# Designing a minibinder for an AsnC family transcriptional regulator

The site on this bacterial AsnC family transcriptional regulator mixes three kinds of chemistry: an open strand edge, nonpolar side chains and a rim of charged residues. A binder has to replace water along that backbone and cover the nonpolar surface without stranding polar groups.

Target sequence: MSLSLDEIDLQILSLKQADASVSNADLARQIGMAPSAALERVKKLEQKGVIQQYTARLSADLLGLRLLAFIFIKSSEGLGNATVAKQLAKIPDVLELHHIAGDDCYLVKVRASDPQSLIRLMREKMGKIRGILSTKTTIVLETLKETNQLPVPGTL

Starting binder, 86 residues: GREELIKELESLAEEIAKLFGADVKAEVFFEDGKIKFKITLSFKELNEDGQKMIISVTIALNFDPDDEEELKYLISLLRDFIERLR

Structure prediction before any mutation:
Amino acid sequence: MSLSLDEIDLQILSLKQADASVSNADLARQIGMAPSAALERVKKLEQKGVIQQYTARLSADLLGLRLLAFIFIKSSEGLGNATVAKQLAKIPDVLELHHIAGDDCYLVKVRASDPQSLIRLMREKMGKIRGILSTKTTIVLETLKETNQLPVPGTL
Amino acid sequence: GREELIKELESLAEEIAKLFGADVKAEVFFEDGKIKFKITLSFKELNEDGQKMIISVTIALNFDPDDEEELKYLISLLRDFIERLR
């Protein structure tokens, strides 16, 4: 009925999420399988879309992206019109874009190098999008936790 | 004392306001049976292409002026924030 993941699948997901560069040989050894069988399992998890991609995590601070902000965006668009969202999604500085419940229509997560860059982003990229009525920006003073890792069921 | 800590907090807020080109506003409000202070840094601008769009950035610091530990924490937080932006 739902996606069926056995205990081996969950072990693979946990190991891959902890270190995606783990060799197939090491992975197979840790889960108690022959290397060819482990590889086949991993390929099936990728085919099913359980593993969506492999990426590197970069340091925003070392790249000079020292400001983190959340911007609430009120739109004049009617229900089902995604023109504002499509334009927001094209802005590289926008790291997350959500259609939210409540009085505001969208919530975006952005990073900028400094206050001037943030204001320029809002004025020059967001301010030119037709259909945006107003924005309300909350500046992150300190990040206490930020992760893309998901809790894998049953692997504790 | 607490008076010196509040002065320092206001000075840091003014420094942050300069970085954003923002206005500083201080308010007193009542919450949970206590008098609390609020320092707000805000910036508003209308859209340049002739459409009226309000762009705002707001940083609000709500604190109890009699809570010395809270004051020290906020001061440290703002100092670290300013240093990260330099």

The binder's third strand pairs with the target strand around Thr135 and Thr137, with its second strand and both helices alongside. All structures and outcomes here are model predictions, untested by experiment. Each trial mutates the best binder so far, called the reference.

## I55F

With I55F, the binder is predicted to outperform the reference, here the starting design. On the third strand, Ile55 touches only target Met122, whereas phenylalanine also reaches Met126, Gly127 and Thr135. The ring probably fills space that isoleucine leaves open, and the binder's second strand also gains contacts with target Ile119 and Arg123. The mutation is kept.

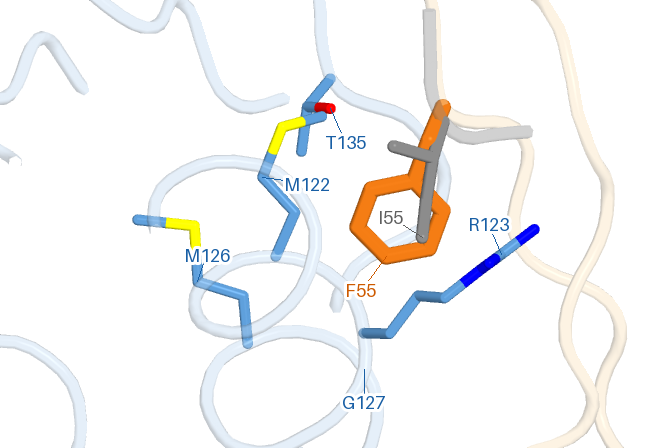
I55F beside target Met122, Met126, Gly127 and Thr135, with the old side chain gray, the new one orange and target residues blue. Here and below, any dashes link polar atoms that lie close in one sampled model; the text goes by what most predictions agree on, which may be fewer bonds.

## L85E

L85E reduces predicted target engagement. Leu85, at the end of the binder's second helix, rests against target Arg66, Leu67 and Pro115. The variant has no reliable docked arrangement, but placing a carboxylate against leucine and proline is a plausible cost, even with an arginine nearby. Leucine stays.

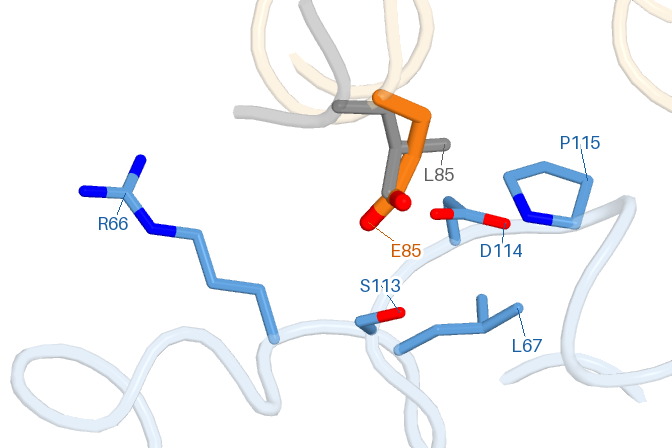
L85E with target Arg66, Leu67 and Pro115.

## L46I and S56T

With L46I and S56T, predicted binding gets better. Binder residue 46 loses its faint contact with target Gly127. Thr56 keeps the main-chain pairing with target Thr135 and Thr137 but lacks serine's extra hydrogen bond. Binder Leu19 and Tyr73 gain hydrogen bonds to target Gln116 and Glu142, respectively. Both new residues are β-branched and may steady their strands. Both are carried forward.

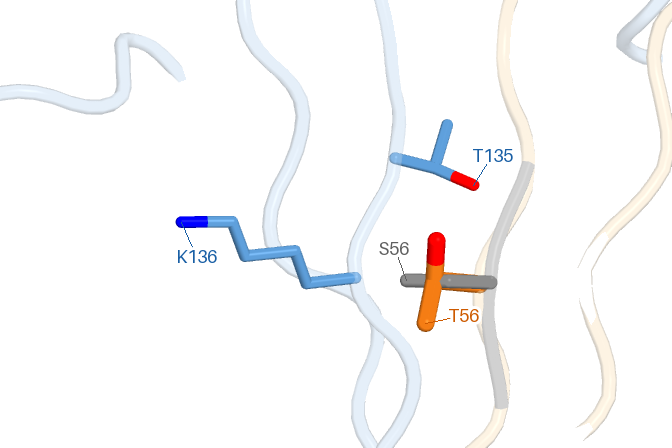
S56T with target Thr135 and Lys136.

## V57L, L77E and R84Q

One would expect the V57L, L77E and R84Q variant to bind far more weakly than the reference. Originally, binder Val57 lies against target Met122, Thr137 and Ile139, Leu77 meets Leu141 and Glu142, and Arg84 hydrogen-bonds to the Leu141 backbone. The variant cannot be placed with confidence. Repulsion between binder Glu77 and target Glu142 is one possible cause, but no mutation is isolated. All are dropped.

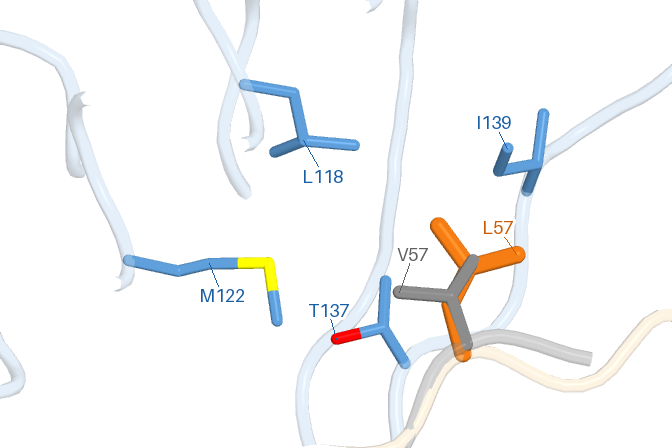
V57L with target Met122, Thr137 and Ile139.

## E48D, M53V and I54Y

Carrying E48D, M53V and I54Y, the binder outperforms the reference in the model. Binder Tyr54 preserves the backbone bonds to target Leu133 and Thr135 and adds contact with Ser134. Val53 keeps target Ile132 but gives up methionine's reach to Gly127. Loop residue Asp48 now grazes target Lys128, which binder Asn47 also meets. Broader coverage of the strand edge may help, though credit cannot be divided. All three are kept.

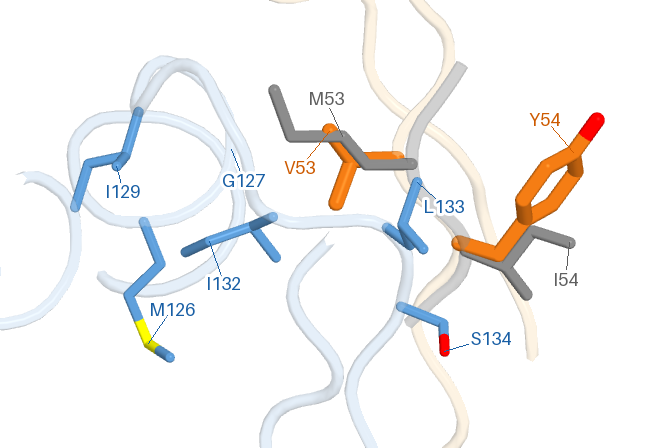
M53V and I54Y with target Gly127, Ile132, Leu133 and Ser134.

## V53Y, F55S and L85I

Together, V53Y, F55S and L85I greatly reduce predicted engagement. Binder Tyr53 and Ser55 each hydrogen-bond to target Thr135, but the phenylalanine's packing across Met122 and Met126 disappears, and Ile85 no longer reaches target Arg66. The new polar bonds seem a poor exchange for the lost nonpolar coverage. The reference stands.

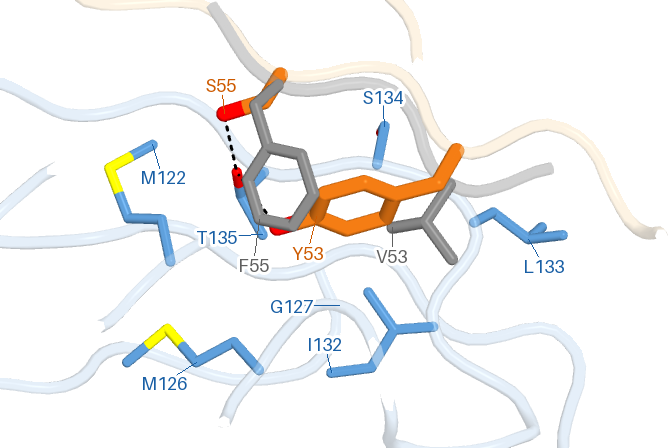
V53Y and F55S with target Met122, Met126, Ile132 and Thr135.

## D48Q, V53T and L85K

With D48Q, V53T and L85K, modelled binding gets worse. Binder Thr53 and Lys85 retain their predecessors' neighbours and add hydrogen bonds to the backbone of target Ile132 and Arg66, respectively. Binder residues 47 and 48 lose touch with target Lys128. Putting polar groups against nonpolar surface may cost more than the bonds return. None is kept.

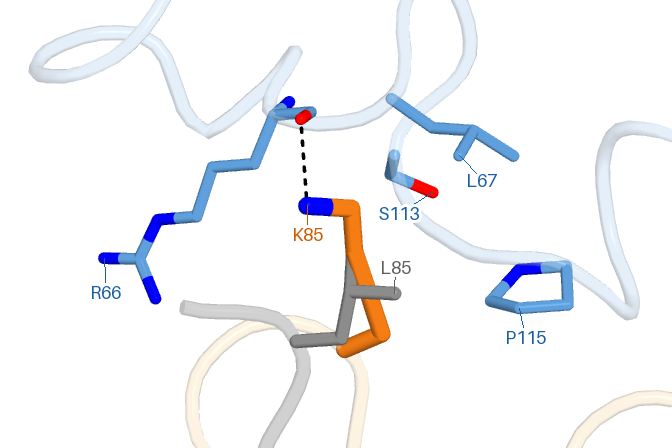
L85K with target Arg66, Leu67 and Pro115.

## L41Y, F43Y and K44Y

The L41Y, F43Y and K44Y variant is expected to bind much more weakly. On the binder's second strand, Tyr41 keeps target Ile119 and gains a hydrogen bond to Arg123. Tyr43 loses phenylalanine's contact with Ile119, and residue 44 no longer brushes Arg123. Added bulk and hydroxyls may fit poorly against this target helix. The set is discarded.

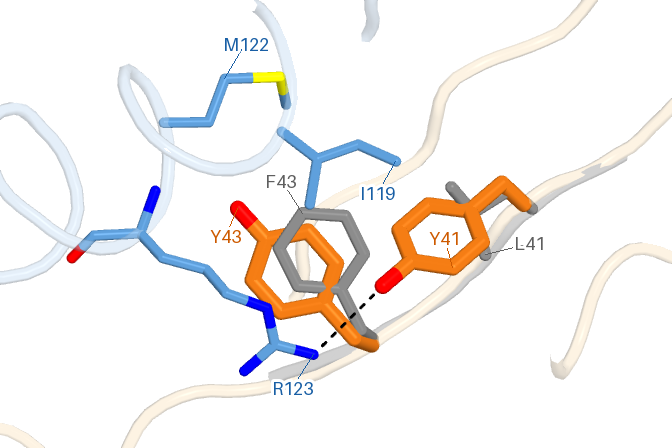
L41Y and F43Y with target Ile119, Met122 and Arg123.

## K44R, N47V and Y73F

With K44R, N47V and Y73F, the binder falls far below the reference in the predictions. Binder Arg44 makes no lasting contact, Val47 trades target Lys128 for Gly127, and Phe73 lacks the hydroxyl that bonded to target Glu142. Binder Leu41 and Phe43 also lose target Ile119 and Met122, respectively, suggesting a wider shift in the fit. None is carried forward.

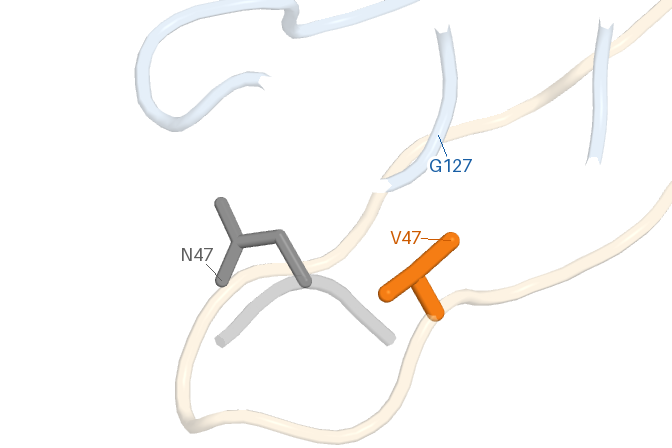
N47V near target Gly127, with the old binder laid onto the new pose.

## I59V and D66N

I59V with D66N lowers predicted engagement. Binder Val59 still touches target Ile139, while the binder's loop residue 66 has no stable target contact in either form. The shorter valine may pack less fully, but the contacts do not explain the decline. Both are dropped.

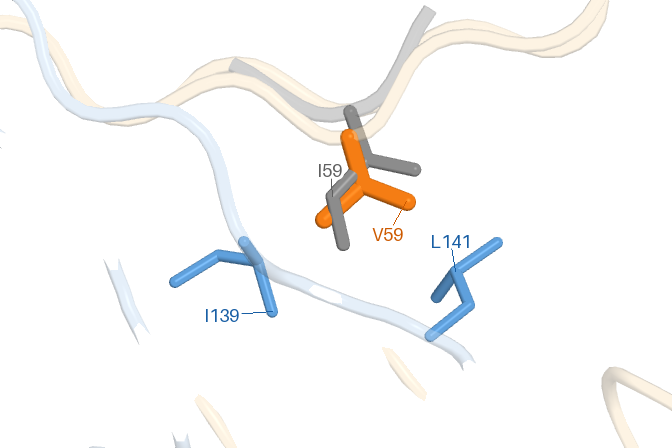
I59V with target Ile139 and Leu141.

## L19Y, D49E and R84K

With L19Y, D49E and R84K, predicted binding stays about where it was. Binder Tyr19 gains a backbone hydrogen bond to target Gln116, and Glu49 preserves the salt bridge to target Arg130. Lys84 loses arginine's bonds to the backbone of target Arg66 and Leu141, and binder Leu85 loses some packing. Gains and losses may cancel. The reference is unchanged.

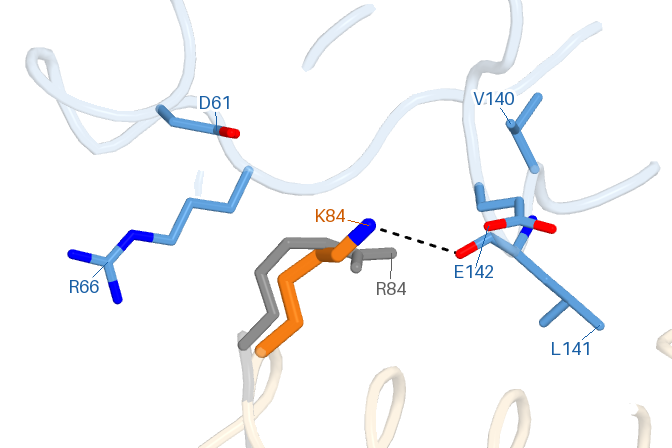
R84K with target Arg66 and Leu141.

## K44T, T58E and L77V

One would expect the K44T, T58E and L77V variant to bind more tightly. Binder Thr44 still only skims target Arg123, Glu58 keeps the backbone pairing with Thr137, and Val77 retains Glu142 but loses Leu141. The contacts show no reason for the gain, though a more negative binder may suit the site's many basic residues. All three join the reference.

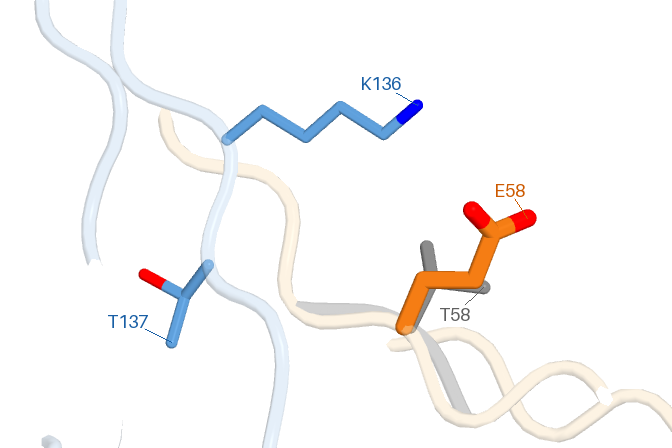
T58E with target Lys136 and Thr137.

## V57I

With V57I, the binder is predicted to perform like the reference. Isoleucine meets the same target residues as valine: Met122, Thr137 and Ile139. This spot apparently accepts one more carbon on a β-branched side chain without rewarding it. Valine stays.

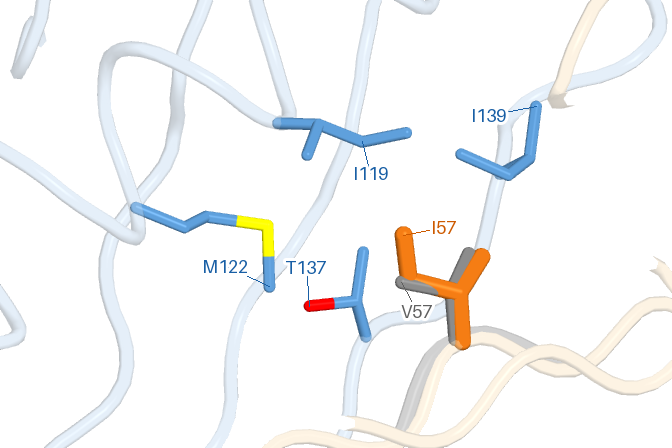
V57I with target Met122, Thr137 and Ile139.

## V57I, F81W and L85M

V57I, F81W and L85M together leave computed engagement comparable to the reference. Binder Ile57 and Met85 preserve the earlier contacts. On the second helix, Trp81 keeps target Ile139 and Leu141, loses Leu67 and hydrogen-bonds to the Val140 backbone. These positions seem to tolerate other hydrophobic shapes, but the set is not adopted.

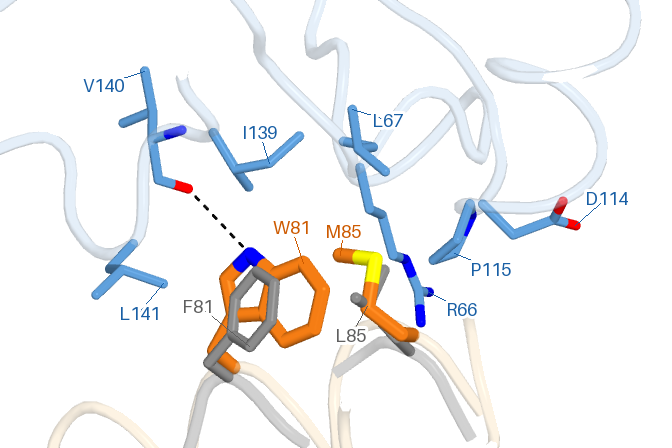
F81W and L85M with target Leu67, Pro115, Ile139, Val140 and Leu141.

## V57A, L78K and F81R

With V57A, L78K and F81R, predicted binding gets far worse. In the reference, binder Leu78 and Phe81 cover target Leu141, with Phe81 also spanning Leu67 and Ile139. The model finds no dependable complex for the variant. Shrinking residue 57 while adding two charges probably dismantles this hydrophobic cluster. All are rejected.

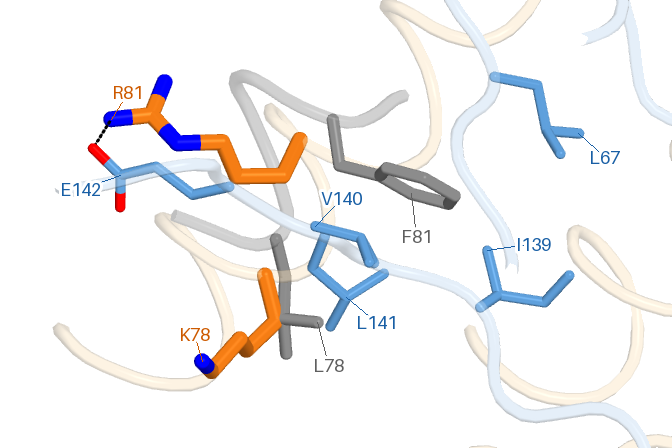
L78K and F81R with target Leu67, Ile139 and Leu141.

## E14K

The E14K variant is expected to bind about as tightly as the reference. This position on the binder's first helix has no persistent target contact with either charge, which likely explains the indifference. Glutamate stays.

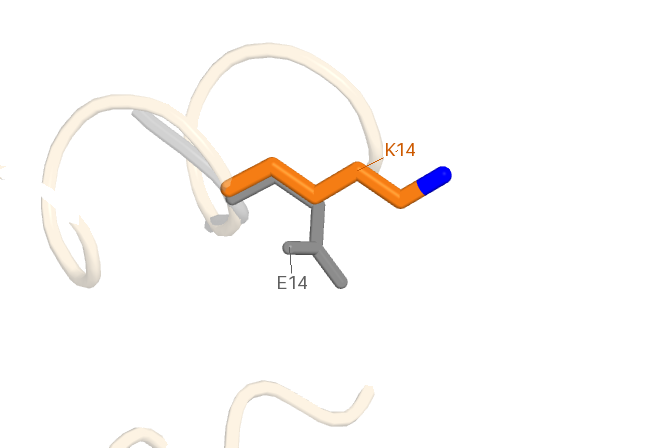
E14K, with no target residue close enough to draw.

## D49A

With D49A, the binder matches the reference in the model. Alanine in this loop still touches target Arg130 but cannot form aspartate's salt bridge. The ion pair seems to contribute little, perhaps because water competes for it. Aspartate is retained.

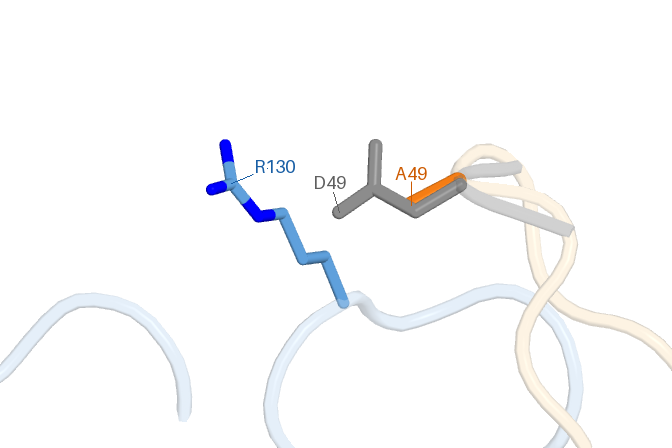
D49A with target Arg130.

## V57S

V57S sharply reduces predicted engagement. Serine keeps contact with target Thr137 but loses Met122 and Ile139, and a new hydrogen bond from binder Thr56 to the target Thr135 backbone does not compensate. Since isoleucine is tolerated here, the likely requirement is enough nonpolar bulk to bridge those side chains. Valine stays.

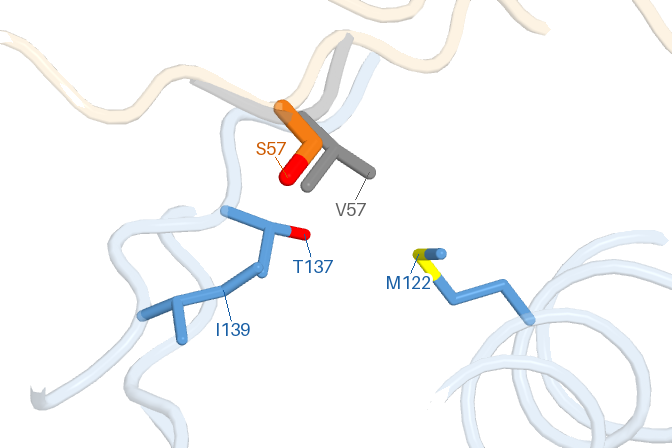
V57S with target Met122, Thr137 and Ile139.

## The resulting design

The best design combines K44T, L46I, E48D, M53V, I54Y, I55F, S56T, T58E and L77V. It is predicted to bind far better than the start, with a confidently modelled interface.

Final sequence: GREELIKELESLAEEIAKLFGADVKAEVFFEDGKIKFKITLSFTEINDDGQKVYFTVEIALNFDPDDEEELKYLISVLRDFIERLR

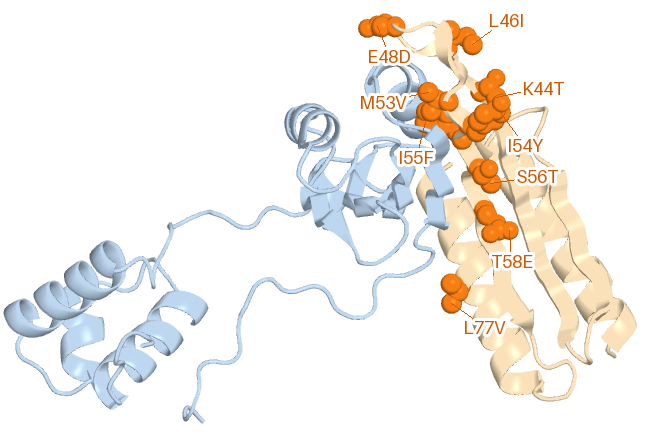
The whole final complex, with the target pale blue, the binder pale orange and side chains that differ from the start as orange spheres.

## What this target wants

The predictions favor a binder strand whose residues 54, 56 and 58 pair through their backbone with target Leu133, Thr135 and Thr137. Between them, position 55 does well with phenylalanine against target Met122 and Met126, and position 57 with valine or isoleucine against Met122 and Ile139. These preferences have direct support from single mutations.

Around that strand, the models favor hydrophobic cover: binder Leu41 and Phe43 over target Ile119, Ile59 and Leu78 against Leu141, an aromatic at 81 over Ile139, and leucine or methionine at 85 against Leu67 and Pro115. Most of this evidence comes from grouped mutations and is less certain.

The predictions argue against serine at 57, glutamate at 85 and, more tentatively, other polar or charged replacements in these patches, even when they add hydrogen bonds. The salt bridge from binder position 49 to target Arg130 appears optional.